Mutating a minibinder against a DUF1566 domain-containing protein

The site on this target, a DUF1566 domain-containing protein from Rhodanobacteraceae, posed a mixed chemical problem. A binder had to cover a leucine-rich N-terminal segment and a partly nonpolar helical patch while also accommodating charged side chains and exposed backbone groups. All structures and effects on binding described here came from structure prediction, so they are at best plausible estimates, and none was measured.

Target sequence: MSLLQNLTFIKIGATGEALPIEATEWDAVHVPELGLMYSADNVGGKRLDEEDADAACSALTLGGFTDWAQPSHRFELEAILDLSKYGPAIDERFFRNVKNDWYRTKHAITGSSGYVWFVRFSDGSVNGNYRNGRCWCRAVRSVSPSGQ

Starting 92-residue binder: MSEEKALKKVVFTSKEAKLFVLGTLYEDEDGRRYVYLPLKGLARGPAPDSEYELILDEEGRITRFERISGEAIRSPELIRAIVRKVEELLRE

The two are predicted to dock like this:
Amino acid sequence: MSLLQNLTFIKIGATGEALPIEATEWDAVHVPELGLMYSADNVGGKRLDEEDADAACSALTLGGFTDWAQPSHRFELEAILDLSKYGPAIDERFFRNVKNDWYRTKHAITGSSGYVWFVRFSDGSVNGNYRNGRCWCRAVRSVSPSGQ
Amino acid sequence: MSEEKALKKVVFTSKEAKLFVLGTLYEDEDGRRYVYLPLKGLARGPAPDSEYELILDEEGRITRFERISGEAIRSPELIRAIVRKVEELLRE
């Protein structure tokens, strides 16, 4: 077995183009190892419940893409945590305005259909909350194998 | 629901088993430790295919390998390899 020690973060511009690390304006962050792209900022500018977060993600155009959604699995948030950092536990060069607070997913907790997993980005903790509980949202999209 | 604190990332791949693992060591409010281990096929979509919990004793040894969801690992050899690798990474 081999060890993948670091993820690659690529800033994505308004037309879907890869940008250099020093870019000061970007729409999204591509993580090729995961096949995922993340919104560079929070969705909706406030805490949202599940229905409002779905609507806000569906309305996004970022990087020229329109297939944005809430994280469907807690892995999608846990994967970008950087536990070498605190307040927030993430590389802030790539992810803007990360709150030291809970971020929602649609990942249902096994045996508890009204509850979903939340991830706290101050320290990487996890907990469950109701679907209608309000918290922060970061949008994700799947990147095709061809990089599109 | 109790809060579970992230202590350490547990990340590895196995090209032989075609797996990508990006797991986390957690500690619950009772001080019990476990590794949450989502297993993702390398040639599969972005979501994990299955989820496991590896329960640790007070000495940091894995005593249970429990499936939360998804496909069961059918190979005892793969299970042992995963357990050994996780224990190695936790000692770092």
């Amino acid at each position: 077995m081999s060890l993948l020690q670091n993820l690659t973060f690529i800033k994505i511009g308004a037309t879907g183009e890869a940008l250099p690390i020093e870019a000061t304006e970007w729409d999204a962050v591509h993580v090729p190892e995961l096949g995922l792209m993340y919104s560079a900022d929070n969705v909706g500018g406030k805490r949202l419940d599940e229905e409002d977060a779905d609507a806000a993600c569906s309305a996004l155009t970022l990087g020229g893409f329109t297939d944005w959604a809430q994280p469907s699995h807690r892995f999608e948030l846990e994967a970008i945590l950087d536990l070498s950092k605190y307040g927030p536990a993430i590389d802030e060069r790539f992810f803007r305005n990360v709150k030291n607070d809970w971020y929602r997913t649609k990942h249902a907790i096994t045996g508890s259909s009204g509850y979903v997993w939340f991830v706290r980005f101050s320290d990487g903790s996890v907990n469950g909350n109701y679907r209608n509980g309000r918290c922060w949202c970061r949008a994700v999209r799947s990147v095709s194998p061809s990089g599109q | 629901m109790s809060e579970e604190k992230a202590l350490k990332k547990v990340v590895f791949t196995s090209k032989e088993a075609k797996l990508f693992v990006l797991g986390t060591l957690y500690e619950d409010e009772d001080g019990r430790r476990y590794v949450y281990l989502p297993l993702k096929g390398l040639a599969r979509g972005p979501a994990p295919d299955s989820e496991y919990e590896l329960i640790l004793d007070e000495e940091g040894r894995i005593t249970r390998f429990e499936r939360i969801s998804g496909e069961a690992i059918r190979s005892p050899e793969l299970i042992r390899a995963i357990v050994r690798k996780v224990e190695e990474l936790l000692r770092e």

The binder began with its first strand paired to the target backbone at Val126 and Ser2, and with its second and third strands lying against the target helix bearing Phe75 and Glu78. Each step mutated the working design, the best binder so far, and was compared with it.

The first step, V10I/P46S, made predicted binding much stronger and was kept. Position 10, in the first strand, had no steady target contact with either side chain, and the loop residue Pro46 lost its packing on target Leu36 on becoming serine. Binder Lys9, however, gained hydrogen bonds to the backbone of target Ala79 and Leu81. The benefit may have been indirect, and neither mutation could be credited alone.

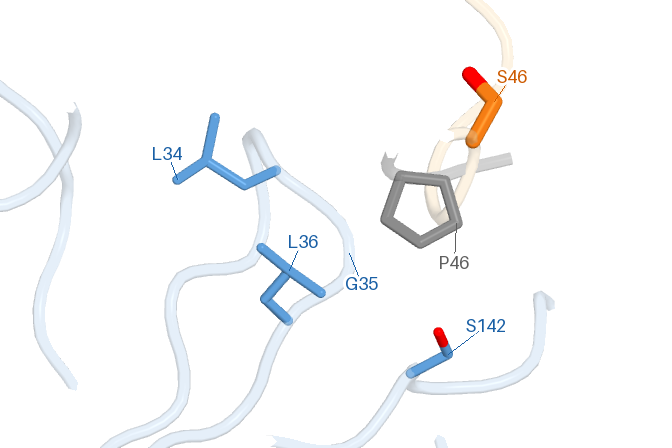
P46S is shown near target Leu34, Gly35, Leu36 and Ser142, with the old side chain gray, the new one orange and target residues blue. These views use one predicted model apiece and draw its polar contacts as dashes; only those that persist from model to model count as bonds in the text.

With K40E, predicted binding was much weaker, and the mutation was discarded. Lys40, in the third strand, had packed on target Phe75, whereas the variant could not be docked with confidence. Glutamate offers a shorter hydrocarbon stem and the opposite charge, which probably suited this aromatic patch and the site's acidic residues poorly.

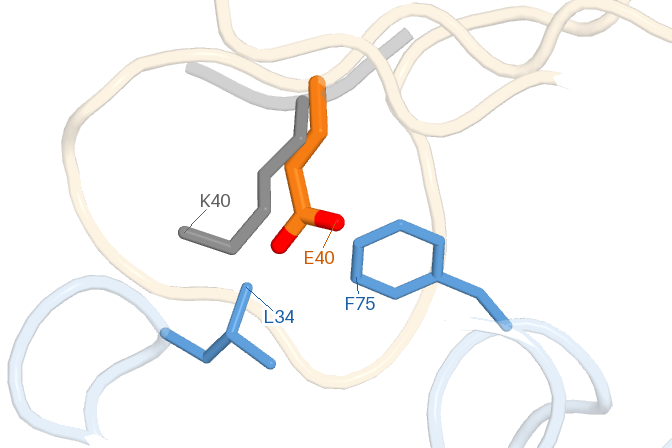
K40E is shown with target Leu34 and Phe75.

K9I/Y36E also gave much weaker predicted binding and was dropped. Lys9 had hydrogen-bonded to the backbone of target Glu78, Ala79 and Leu81 and packed on Leu83, while Tyr36, in the third strand, had rested on target Arg74 and Glu78. No reliable pose remained. Isoleucine lacks lysine's hydrogen-bonding amine, and glutamate put an acid beside an acid, so either could have been responsible.

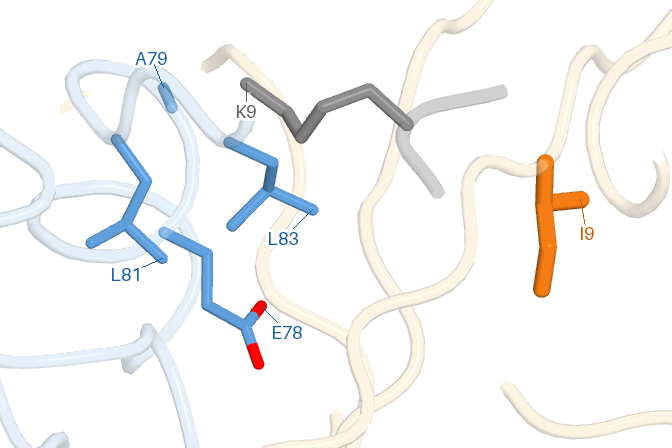
K9I is laid onto the earlier pose beside target Glu78, Ala79, Leu81 and Leu83.

The pair S14I/E51Q was rejected after predicted binding fell sharply. Ser14, in the first strand, had touched target Met1, and Glu51, in the fourth, had packed on target His73. The variant had no trustworthy binding arrangement, leaving open whether added bulk or lost charge was the cause.

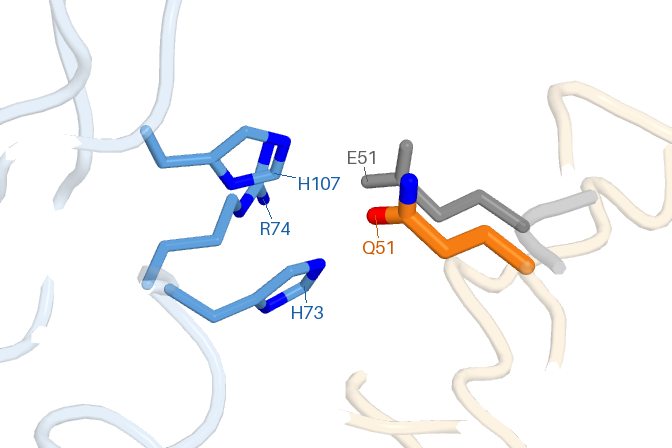
E51Q is shown with target His73, Arg74 and His107.

Y26R strengthened predicted binding and entered the working design. In the second strand, Tyr26 had hydrogen-bonded to target Arg74 and Glu78 and packed on Val126. Arginine kept that packing, formed a salt bridge with target Glu78 and donated a hydrogen bond to the backbone of target Gly124. These gains apparently outweighed the like charge of target Arg74 nearby and the loss of binder Lys9's bond to the Glu78 backbone.

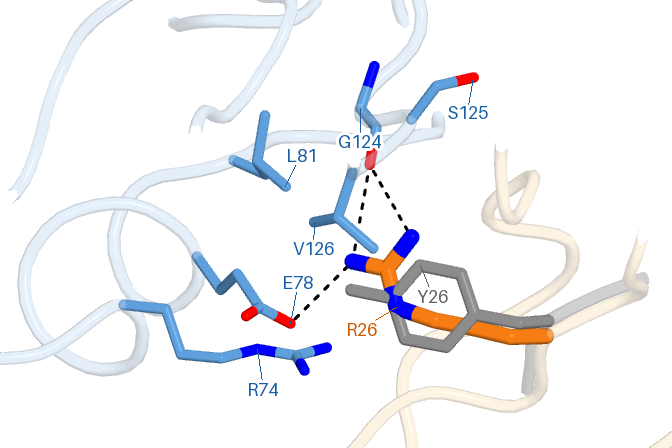
Y26R is shown among target Arg74, Glu78, Leu81, Gly124, Ser125 and Val126.

Predicted binding became stronger with E4Q/V11F, and both first-strand mutations were retained. Gln4 preserved the backbone pairing with target Val126 and added packing on it, plausibly because a neutral side chain settles more easily against valine. Val11 had packed on target Leu4, whereas Phe11 only grazed target Leu3 and Leu7. Several other contacts shifted, and the two contributions could not be separated.

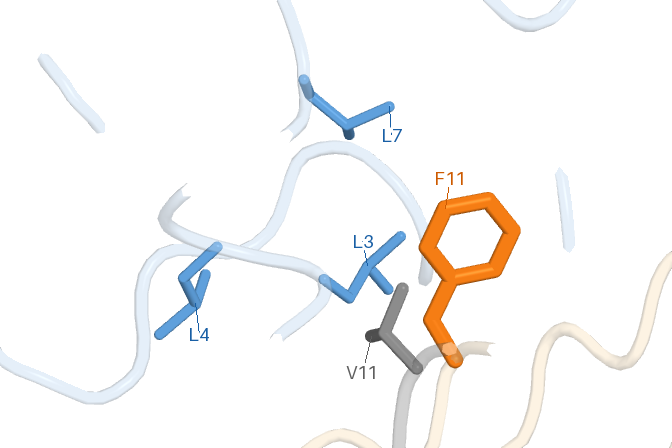
V11F is shown with target Leu3, Leu4 and Leu7.

Y36M left predicted binding much weaker and was not adopted. Tyr36 had packed on target Arg74, which methionine scarcely reached, and binder Leu22 lost target Leu34 while gaining Ala79. A flat aromatic ring probably supported the arginine better than a flexible chain could.

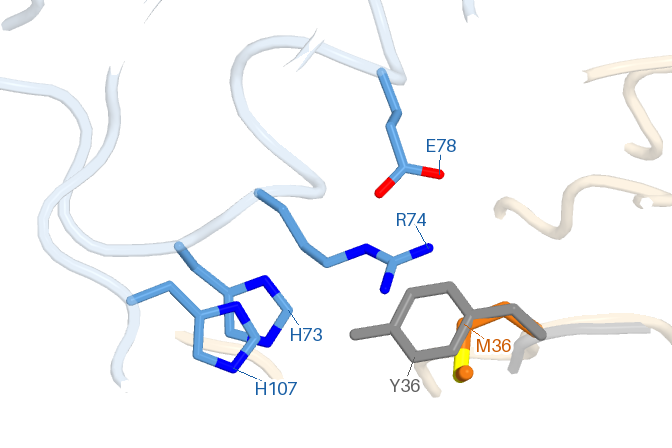
Y36M is shown with target His73, Arg74, Glu78 and His107.

For Q4E/P48K, predicted binding was far weaker, so the working design stood. Glu4 lost the backbone bond to target Val126 and only brushed that strand, while lysine gave up the packing of the loop residue Pro48 on target His73 and Phe75. Glutamate had sustained the pairing in earlier designs, which cast some suspicion on the proline replacement, although this step did not isolate it.

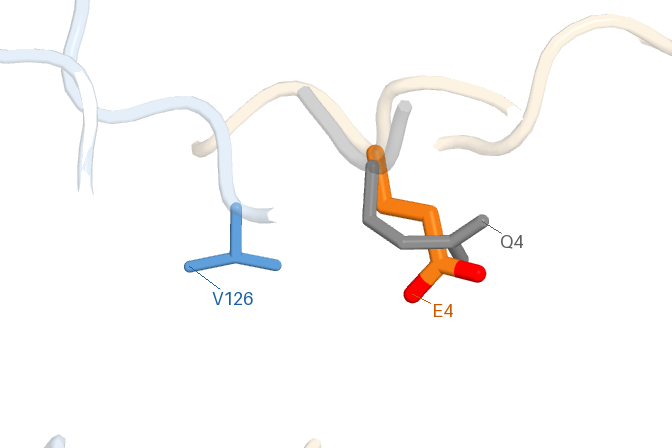
Q4E is shown beside target Val126.

T24L/P48L weakened predicted binding and was set aside. In the second strand, Leu24 packed on target Glu78, which threonine had hardly touched, and Leu48 still lay on target His73 and Phe75. Binder Leu22 lost target Leu34, but the contacts at the mutated positions did not explain the decline.

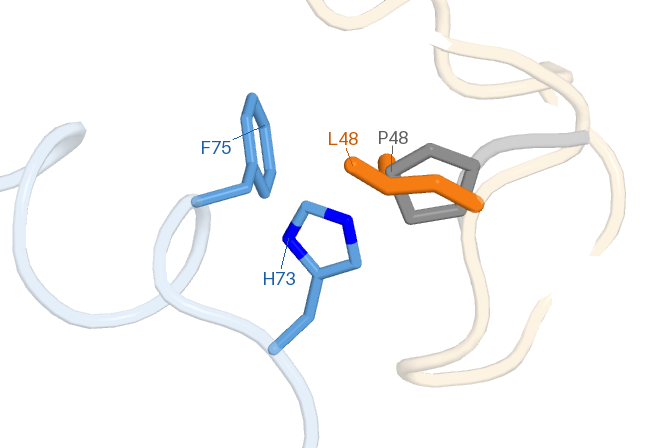
P48L is shown with target His73 and Phe75.

E3R left predicted binding essentially unchanged and was not kept. Glu3, in the N-terminal loop, had formed a salt bridge with target Arg120 and a hydrogen bond with Ser125, but lay near the like-charged Asp123. Arginine lost both bonds, approached target Arg120 and packed on Trp102 and Ser125. With both charges present on the target here, gains and losses may have cancelled.

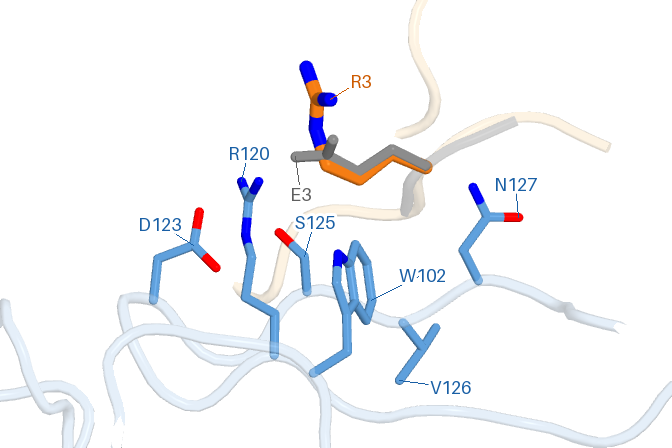
E3R is shown among target Trp102, Arg120, Asp123, Ser125, Val126 and Asn127.

K9A produced much weaker predicted binding and was discarded. Alanine could neither donate lysine's hydrogen bonds to the backbone of target Ala79 and Leu81 nor match its reach toward Leu83, and the complex became uncertain. As a single mutation, it suggested that Lys9 anchored the interface.

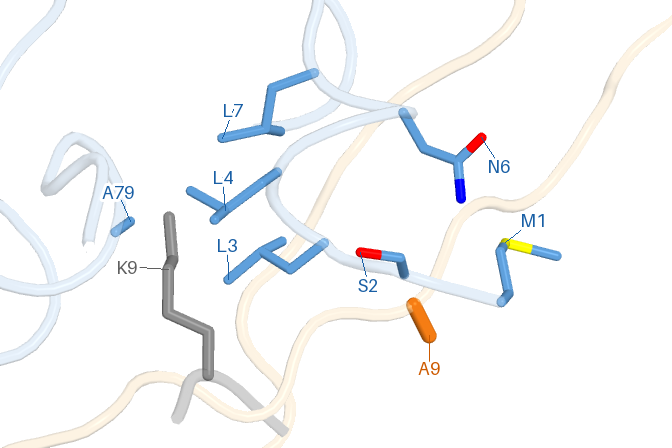
K9A is laid onto the earlier pose, with target Met1, Ser2, Leu3, Leu4, Asn6, Leu7 and Ala79 drawn.

Predicted binding was weaker with A6P, which was dropped. Proline kept alanine's packing on target Leu83 and Gly124 and added Asp123, but binder Glu3 lost its hydrogen bond to target Ser125. Having a constrained backbone and no amide hydrogen, proline may have distorted the first strand close to where it paired with the target.

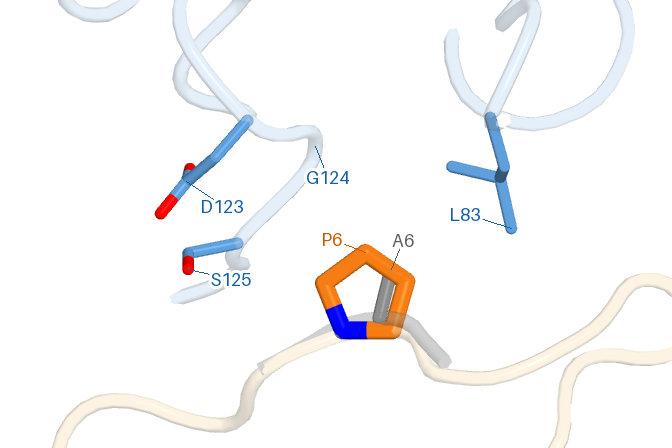
A6P is shown with target Leu83, Asp123, Gly124 and Ser125.

T24L on its own gave stronger predicted binding and joined the working design. Leucine again packed on target Glu78, probably covering its hydrocarbon stem better than threonine had, and binder Phe11 gained contact with target Asn6 and Leu7. The contrast with T24L/P48L implicated Leu48 in that earlier decline, perhaps through the loss of proline's rigidity.

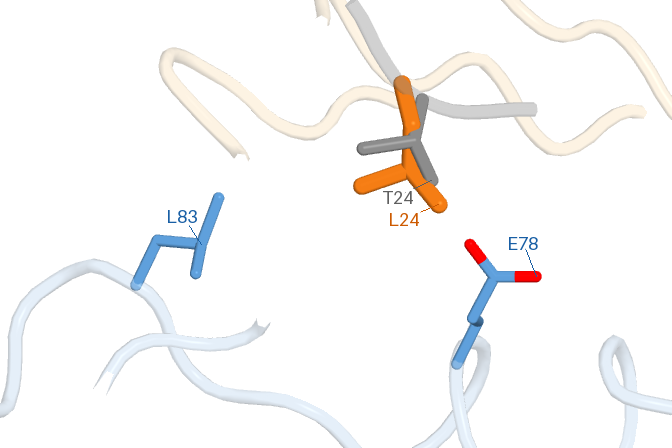
T24L is shown with target Glu78 and Leu83.

D49P/R74K made no appreciable difference to predicted binding and was not carried forward. Pro49, in the fourth strand, picked up the packing on target His73 and Phe75 that aspartate had lacked, but binder Pro48 lost those same contacts, suggesting a simple exchange. The binder's own position 74, in a loop, had no steady target contact as arginine or lysine.

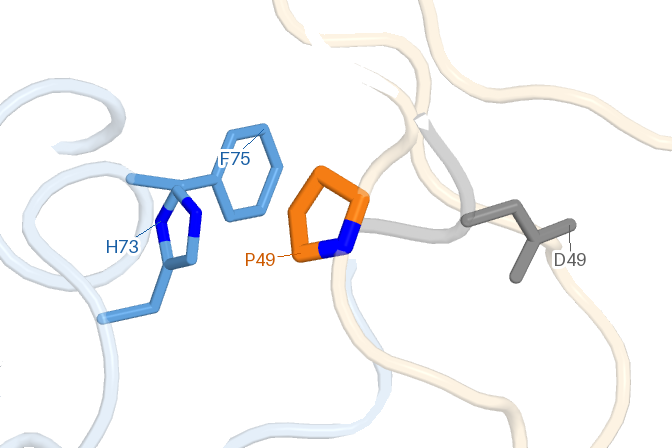
D49P is shown with target His73 and Phe75.

After E51K, predicted binding was much weaker, and glutamate was retained. Lysine lost the contact with target His73, and binder Phe20 slipped off target Leu7 and Phe75. An acid may suit the neighborhood of target His73 and Arg74, an inference consistent with the poor showing of S14I/E51Q.

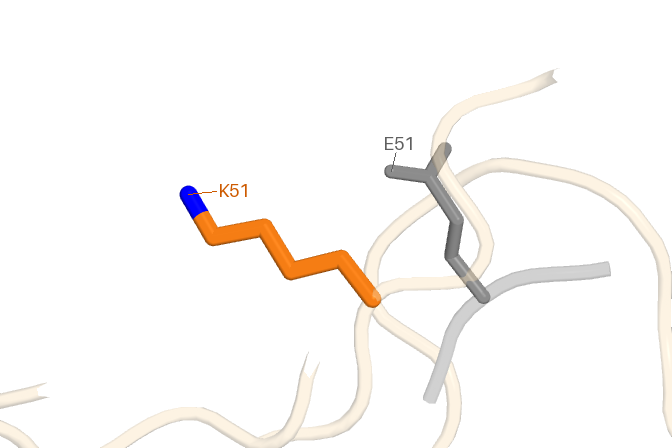
E51K is shown with the old binder laid onto the new pose and no target residue close enough to draw.

E92Q yielded about the same predicted binding and was not adopted. The C-terminal residue made no steady target contact in either form, so its charge probably mattered little.

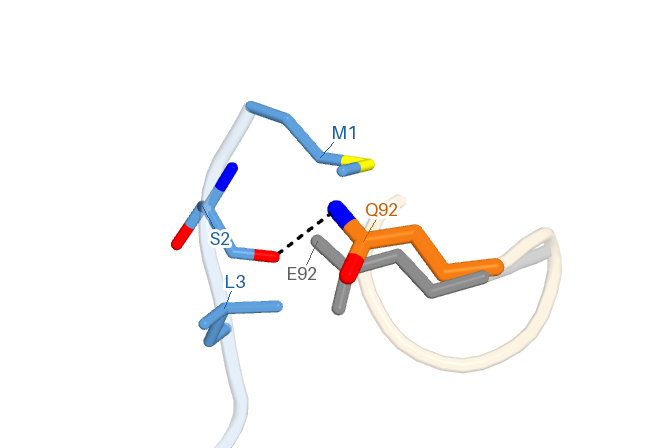
E92Q is shown with target Met1, Ser2 and Leu3.

With K9L, predicted binding dropped steeply, and the mutation was rejected. Lys9 had packed on target Ala79 and Leu83 and bonded to the backbone of Ala79 and Leu81, whereas the leucine variant found no dependable pose. Together with the alanine and isoleucine variants, this suggested that nonpolar bulk could not replace a long side chain ending in a hydrogen-bond donor.

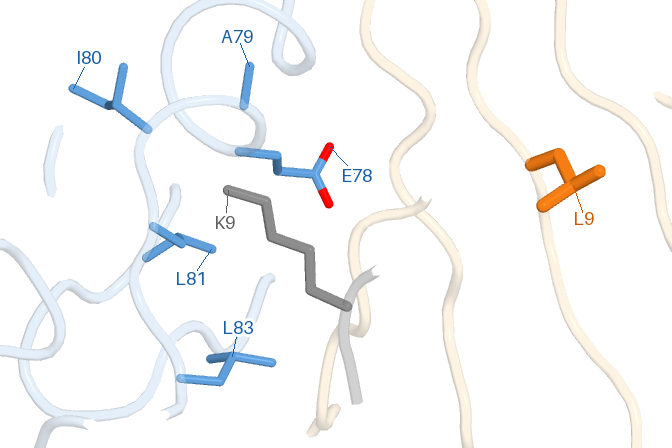
K9L is laid onto the earlier pose beside target Glu78, Ala79, Ile80, Leu81 and Leu83.

The best design overall carried E4Q/V10I/V11F/T24L/Y26R/P46S. Its predicted binding was much stronger than that of the starting binder, and its interface was modelled with confidence.

Final binder sequence: MSEQKALKKIFFTSKEAKLFVLGLLREDEDGRRYVYLPLKGLARGSAPDSEYELILDEEGRITRFERISGEAIRSPELIRAIVRKVEELLRE

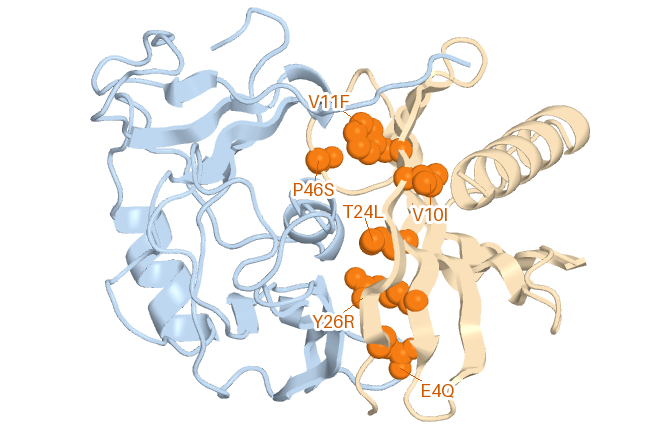
The whole final complex is shown with the target pale blue, the binder pale orange and side chains that differ from the start as orange spheres.

Overall, the predictions favored long, positively charged donors around the target's Glu78 helix: binder Lys9 for the backbone of Ala79 and Leu81, and Arg26 for Glu78 and the Gly124 backbone. They also favored Leu24 against target Glu78, aromatic Tyr36 against target Arg74, Lys40 and Pro48 over target Phe75, and acidic Glu51 beside target His73. Backbone pairing at binder positions 4 and 13 and nonpolar cover from Phe11, Phe20 and Leu22 completed the modelled interface, although Gln4, Ile10, Phe11 and Ser46 were introduced only in pairs. Positions 3 and 92 tolerated a change of charge. The predictions argued against nonpolar residues at position 9, charge reversal at 40 or 51, proline at 6, and giving up the ring at 36 or, less directly, at 48.